How does a small helical protein hold on to a surface where greasy side chains lie among loops with exposed backbone? Hydrophobic groups need a close fit, while backbone amides and carbonyls need hydrogen-bond partners to replace any water they lose. That is the problem this site on a CheW-like domain-containing protein, from unclassified Betaproteobacteria, poses for a 72-residue minibinder.

Target sequence: MAERISLRDYQRDLAARLRAADTSRMSSKLAVQAGADGWLVDLMESGEVIPVPPITSVAQTRPWFKGVANVRGNLYSVVDFPAFLGGKGVAVGEQSRLLLVAPRYRAGAALLVDASLGLRNPESWQPRETAQAPAAWQRAEYEDEAGRVWKELDVAELVRDQNFLTVGS

Starting binder: GMNKEEIIKEIIRLKDKIPEIIEIIKQIKKQIKQLSEFGKILFREAIKMLKKALKNTIKKLKEAIKELKKMQ

Co-folded model of the target and the binder:
Amino acid sequence: MAERISLRDYQRDLAARLRAADTSRMSSKLAVQAGADGWLVDLMESGEVIPVPPITSVAQTRPWFKGVANVRGNLYSVVDFPAFLGGKGVAVGEQSRLLLVAPRYRAGAALLVDASLGLRNPESWQPRETAQAPAAWQRAEYEDEAGRVWKELDVAELVRDQNFLTVGS
Amino acid sequence: GMNKEEIIKEIIRLKDKIPEIIEIIKQIKKQIKQLSEFGKILFREAIKMLKKALKNTIKKLKEAIKELKKMQ
Repeated sequence: MAERISLRDYQRDLAARLRAADTSRMSSKLAVQAGADGWLVDLMESGEVIPVPPITSVAQTRPWFKGVANVRGNLYSVVDFPAFLGGKGVAVGEQSRLLLVAPRYRAGAALLVDASLGLRNPESWQPRETAQAPAAWQRAEYEDEAGRVWKELDVAELVRDQNFLTVGS
Repeated sequence: GMNKEEIIKEIIRLKDKIPEIIEIIKQIKKQIKQLSEFGKILFREAIKMLKKALKNTIKKLKEAIKELKKMQ
């Protein structure tokens, strides 16, 4: 009598592989340079990271509100993230990137950053205590193996932050 | 100020900018309905500022045309 592989067993093994792949992806975070700081963004909170498209600037806004950009027919409000943090802002060039906020937030917002630093997995990194209470949209700080300090962005808190939403000056 | 050639270039630039601003406002108004409450806030502010920019651009265009006519 020939033994046959159960369809149920095949489906279970495939589901386990997919769950393992999803778990590994959920651990990884997007690393970006924003001014003097390295920032981490959960991949589930980020959409695409693209080169900076043309931005239509608007007048009489906060200096960190760069304007509106069209990405494949969808418009995004573009926020200069280093400038929002109080710094100089991004000098747009070859390394600068536009980090789209994940579509599920329906924010129509994108963050301008100085560079993408690829993917990082901070699970082995040392969490850091801060002496000051950070903004609600700064989750945690980490120190990597080389001693570099990273700040984690809470995108959900950022897109509903009162200062972030106050664009007019 | 500007010499005659510079004024003509400015008039052309301003004329091109007006329909660009109008189209962006139209596109924002189409998209805003599907945004979250917070996304709508950002886009409403963008519309307000684009309308100001449109008014200023039209004003500058009228002034530039007047200035060109004075030179003729």

The binder meets the target with two helices and their connecting loop, and each mutant is built on the running best. All structures and binding changes here are computed, with no measurement to confirm them.

What does K26I+L35R do to the starting binder?

Prediction: The effect is negative. Binder K26, in helix 1, has no lasting target contact, and loop residue L35 only grazes target R106, A107 and G108. The mutant cannot be placed reliably, so the contacts give no explanation, and neither substitution can be singled out.

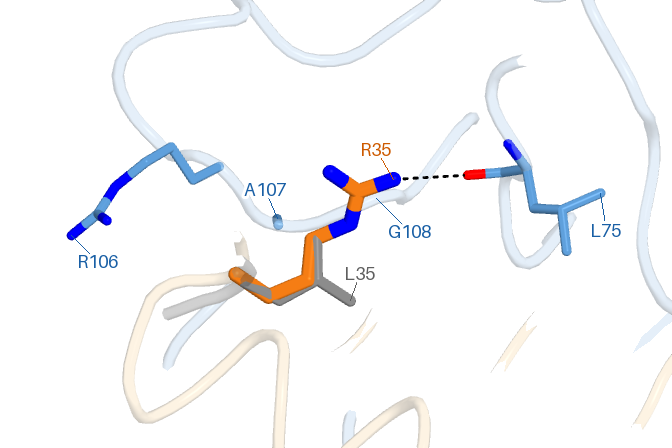
L35R near target R106, A107 and G108, with the old side chain gray, the new one orange and target residues blue. These views use one predicted model apiece and draw its polar contacts as dashes; the text goes by what most predictions agree on, which may be fewer bonds.

What about changing two loop neighbors, with L35N+S36V?

Prediction: This mutant comes out far behind. Binder S36 normally hydrogen-bonds to the backbone of target Y105 and R106. Valine has no hydroxyl for that job, a plausible cost, but the new pose is uncertain and L35N may contribute.

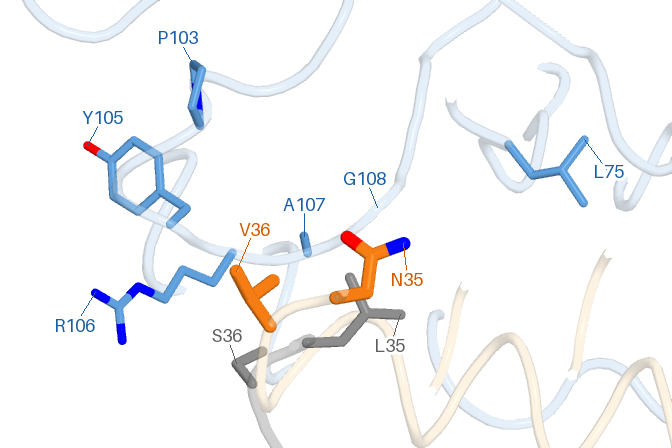
L35N+S36V beside target Y105, R106, A107 and G108.

How does Q31M fare in helix 1?

Prediction: It is expected to bind more weakly. Binder Q31 rests against target N74 and L75 and hydrogen-bonds to the L75 backbone. Methionine has similar reach but no amide, so the loss of that bond may matter, though there is no dependable pose to check.

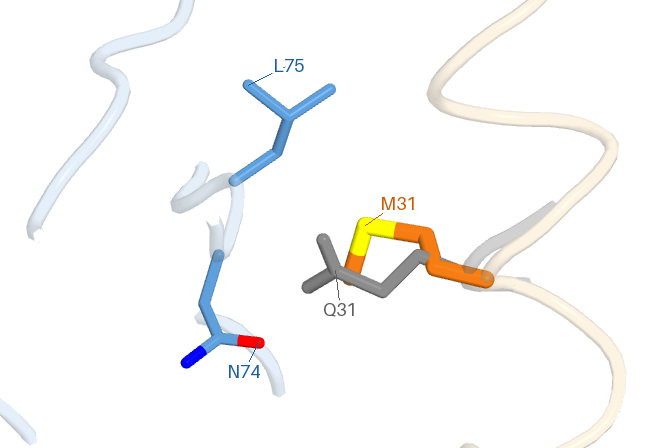
Q31M with target N74 and L75.

What happens when the loop carries L35N+S36W?

Prediction: The effect is strongly negative. The binder again gives up the serine hydroxyl facing target Y105 and R106, this time for a bulky ring. Its placement is unresolved, and the serine's share cannot be separated from that of L35N.

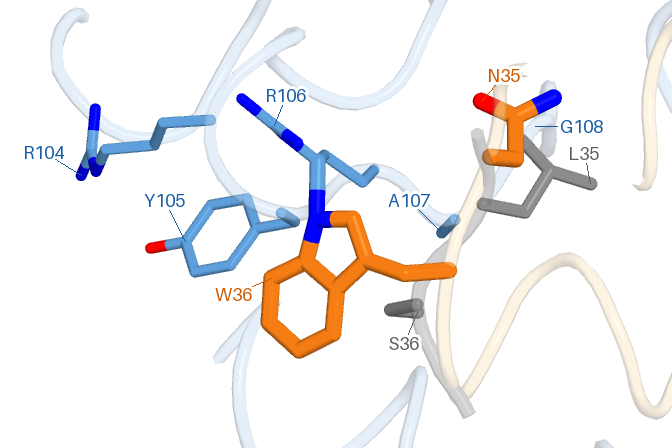
L35N+S36W alongside the target stretch from R104 to G108.

And one substitution in each helix, K17R+E45N?

Prediction: The pair comes out ahead and becomes the running best. In helix 1, K17 has no regular partner, whereas R17 hydrogen-bonds to the backbone of target S57. In helix 2, E45 lies against target V167, while N45 instead bonds to the backbone of target L165. Both new side chains can donate hydrogen bonds to carbonyls, so either or both could be responsible.

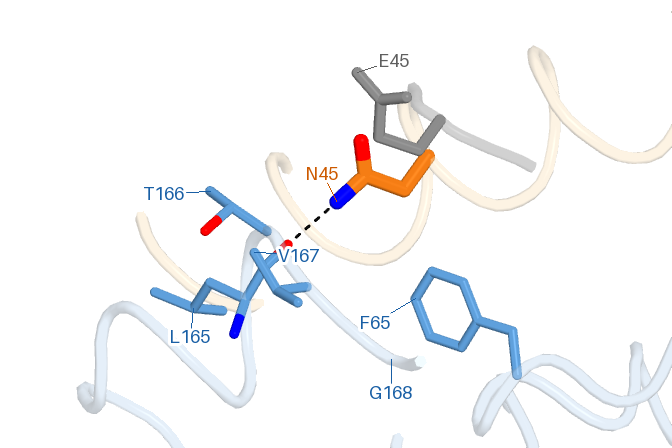
E45N near target L165, T166 and V167.

How does helix 2 respond to A46V?

Prediction: The mutant is expected to bind much more tightly, and V46 is carried forward. Alanine scarcely reaches target F65 and S77, while valine sits against the F65 ring, probably filling a hydrophobic gap. Elsewhere, binder F43 gains contact with target Y76 and binder K52 bonds to target Q60, although binder Q31 loses a bond to the backbone of target G73.

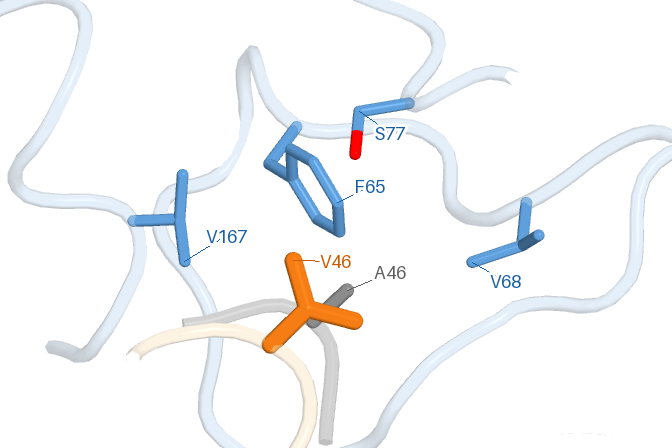
A46V among target F65, V68, S77 and V167.

What follows from Q31I+I41L?

Prediction: It falls behind the running best. Binder I31 loses the glutamine's contacts with target N74 and L75, including the backbone bond. In helix 2, L41 only brushes target L165, where isoleucine fits closely. Either loss could matter, though the first echoes Q31M.

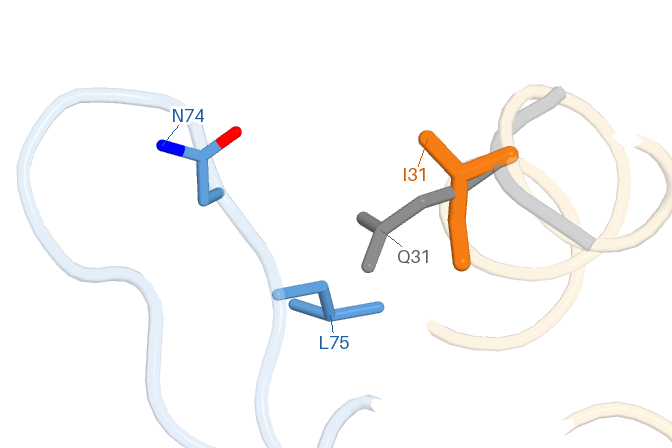
Q31I beside target N74 and L75.

Does N56E, farther along helix 2, make a difference?

Prediction: The outcome is essentially unchanged, and the binder keeps N56. Neither side chain holds a steady contact with the target, which probably leaves the added charge facing water.

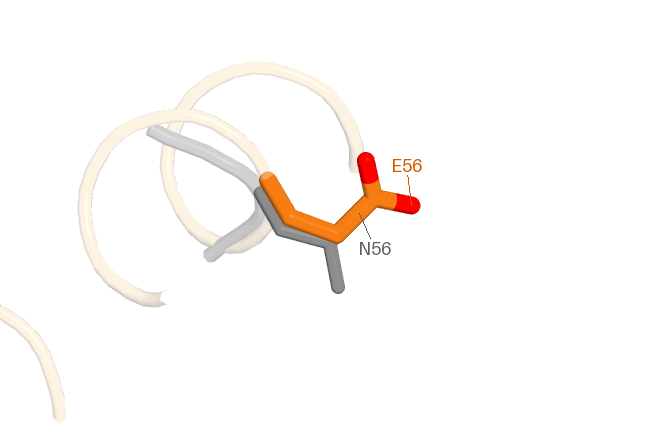
N56E, with no target residue close enough to be drawn.

What comes of exchanging rings with F43H?

Prediction: The two come out about level, so F43 stays. This helix 2 phenylalanine contacts target L75, Y76, S77 and G108. Histidine remains against G108 and hydrogen-bonds to its backbone and to S77. Those polar contacts may offset the lost packing.

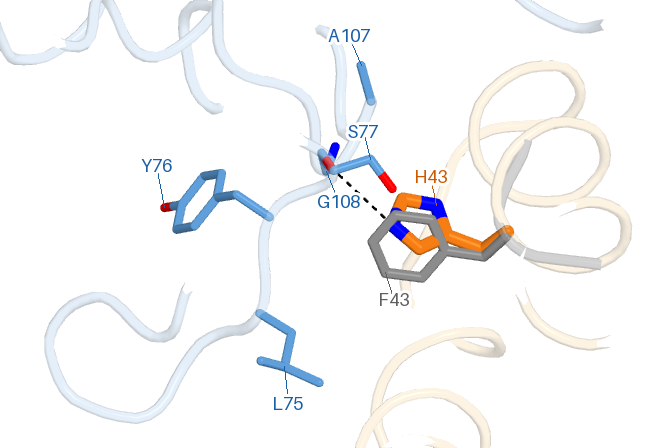
F43H with target L75, Y76, S77 and G108.

Next door, what does L42R do?

Prediction: The effect is negative. Binder L42 nestles against target S77 and L165, while arginine bonds to S77 and leans on target F164. Binder Q31 and F43 also lose contact with target N74 and L75, respectively. The new bond probably cannot repay the disturbed packing and the cost of putting a charge among hydrophobic groups.

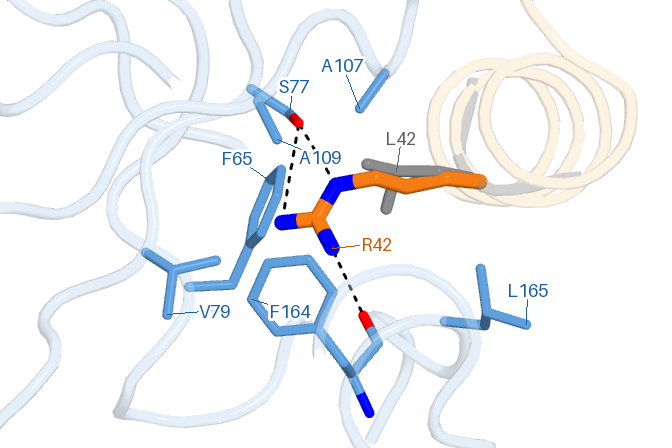
L42R among target F65, S77, F164 and L165.

How does a larger side chain in helix 1, I28F, compare?

Prediction: It is roughly neutral and is not kept. Binder I28 only skims target L75 in the running best, whereas phenylalanine meets both V68 and L75, and binder E20 gains a bond to target T56. However, binder F43 loses contact with target L75 and Y76, so gains and losses may cancel.

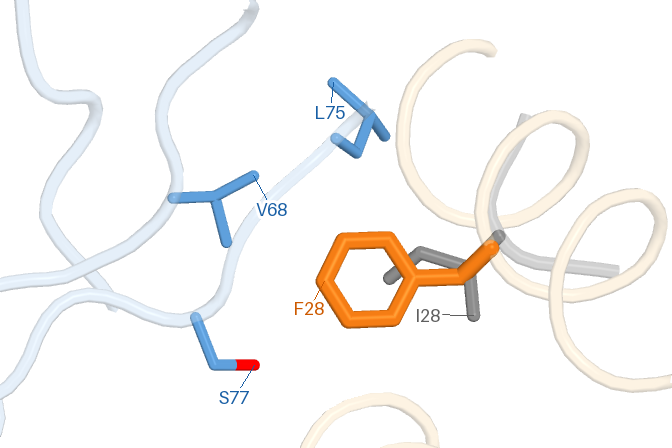
I28F near target V68, L75 and S77.

Back in the loop, what about L35P alone?

Prediction: Much weaker binding is expected. Leucine lightly touches target R106, A107 and G108, and proline grazes only R106. Binder F43 also loses contact with target L75 and Y76, but that happens in the neutral I28F too. The contacts therefore explain little. Proline restricts the backbone and may distort the loop that positions the helices.

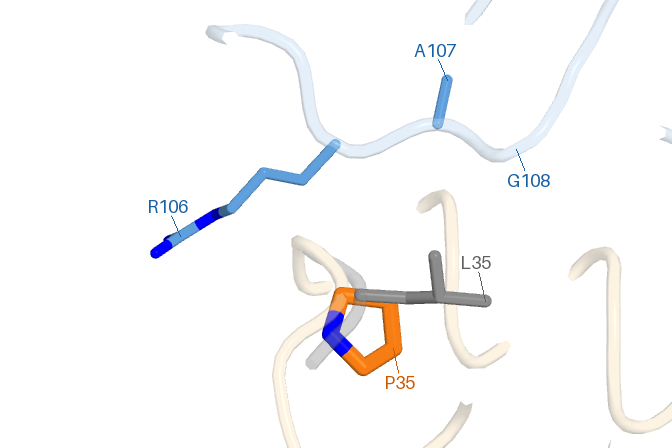
L35P beside target R106, A107 and G108.

What does S36W do with L35 left in place?

Prediction: This mutant comes out behind. Tryptophan preserves the packing and the backbone-to-backbone bond with target R106, but loses the serine side chain's bonds to the Y105 and R106 backbone. That suggests the small hydroxyl matters. The larger drop with L35N+S36W hints at a further cost from L35N, although that pair has a different parent.

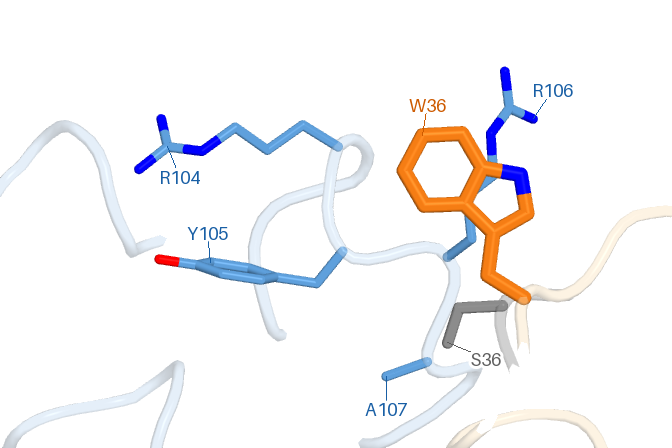
S36W with target R104, Y105, R106 and A107.

Where does A53E, in helix 2, land?

Prediction: The effect is positive, and E53 joins the running best. Alanine hardly reaches target A59, while glutamate lies against it and hydrogen-bonds to its backbone, presumably accepting from the amide NH. This seems to outweigh the loss of binder Q31's contact with target N74.

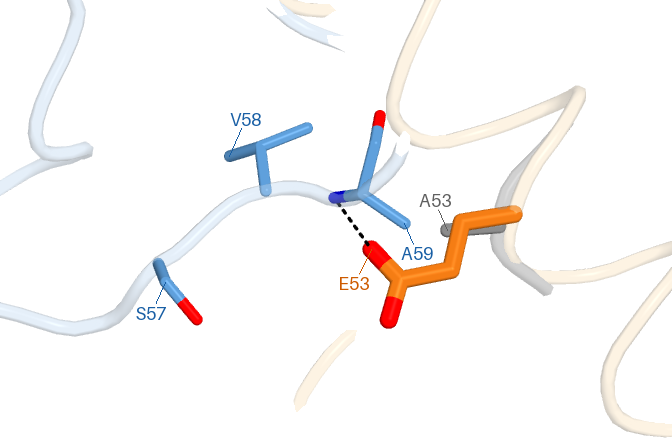
A53E near target S57, V58 and A59.

What if helix 1 becomes more hydrophobic, with E20L+Q34I?

Prediction: There is little change, and the running best stands. Binder L20 settles against target T56, which glutamate only brushes, while position 34 stays at the fringe of target R106. The added contact may be too peripheral to count, or the substitutions may offset each other.

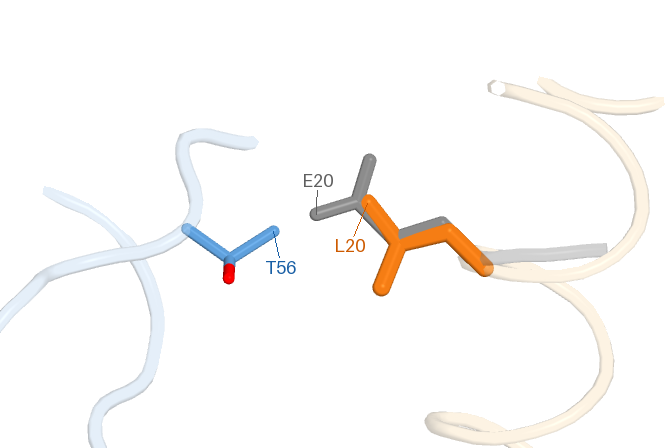
E20L beside target T56.

The best design overall carries K17R+E45N+A46V+A53E. It comes out far ahead of the start in the prediction, with a confidently modelled interface.

Final binder: GMNKEEIIKEIIRLKDRIPEIIEIIKQIKKQIKQLSEFGKILFRNVIKMLKKELKNTIKKLKEAIKELKKMQ

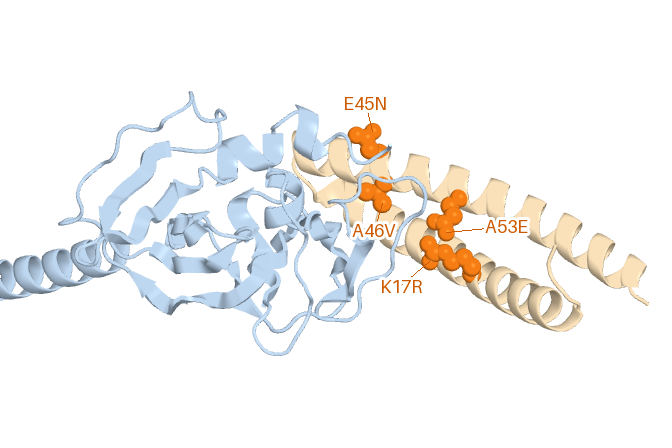
The final complex, with the target pale blue, the binder pale orange and the side chains that differ from the start as orange spheres.

For this target, the predictions favor a hydrophobic face on binder helix 2. F38, I41 and L42 gather around target L165, F43 covers the target strand from L75 to S77, and M49 and L50 meet the target loop from V58 to T61. The clearest single gain comes from a compact, branched valine at binder position 46, against target F65. Histidine is tolerated at 43.

Around that face, they favor polar side chains that reach the target's backbone: binder Q31 to target L75, S36 to target Y105 and R106, and E53 to target A59. Binder R17 and N45, assessed only together, bond to target S57 and L165.

They argue against replacing binder Q31 or S36 with hydrophobic residues, putting arginine at 42, or disturbing L35, especially with proline. Extra hydrophobic contact from binder positions 20 and 28 brings no clear predicted benefit in these mutants, so a new contact is best judged alongside what changes around it.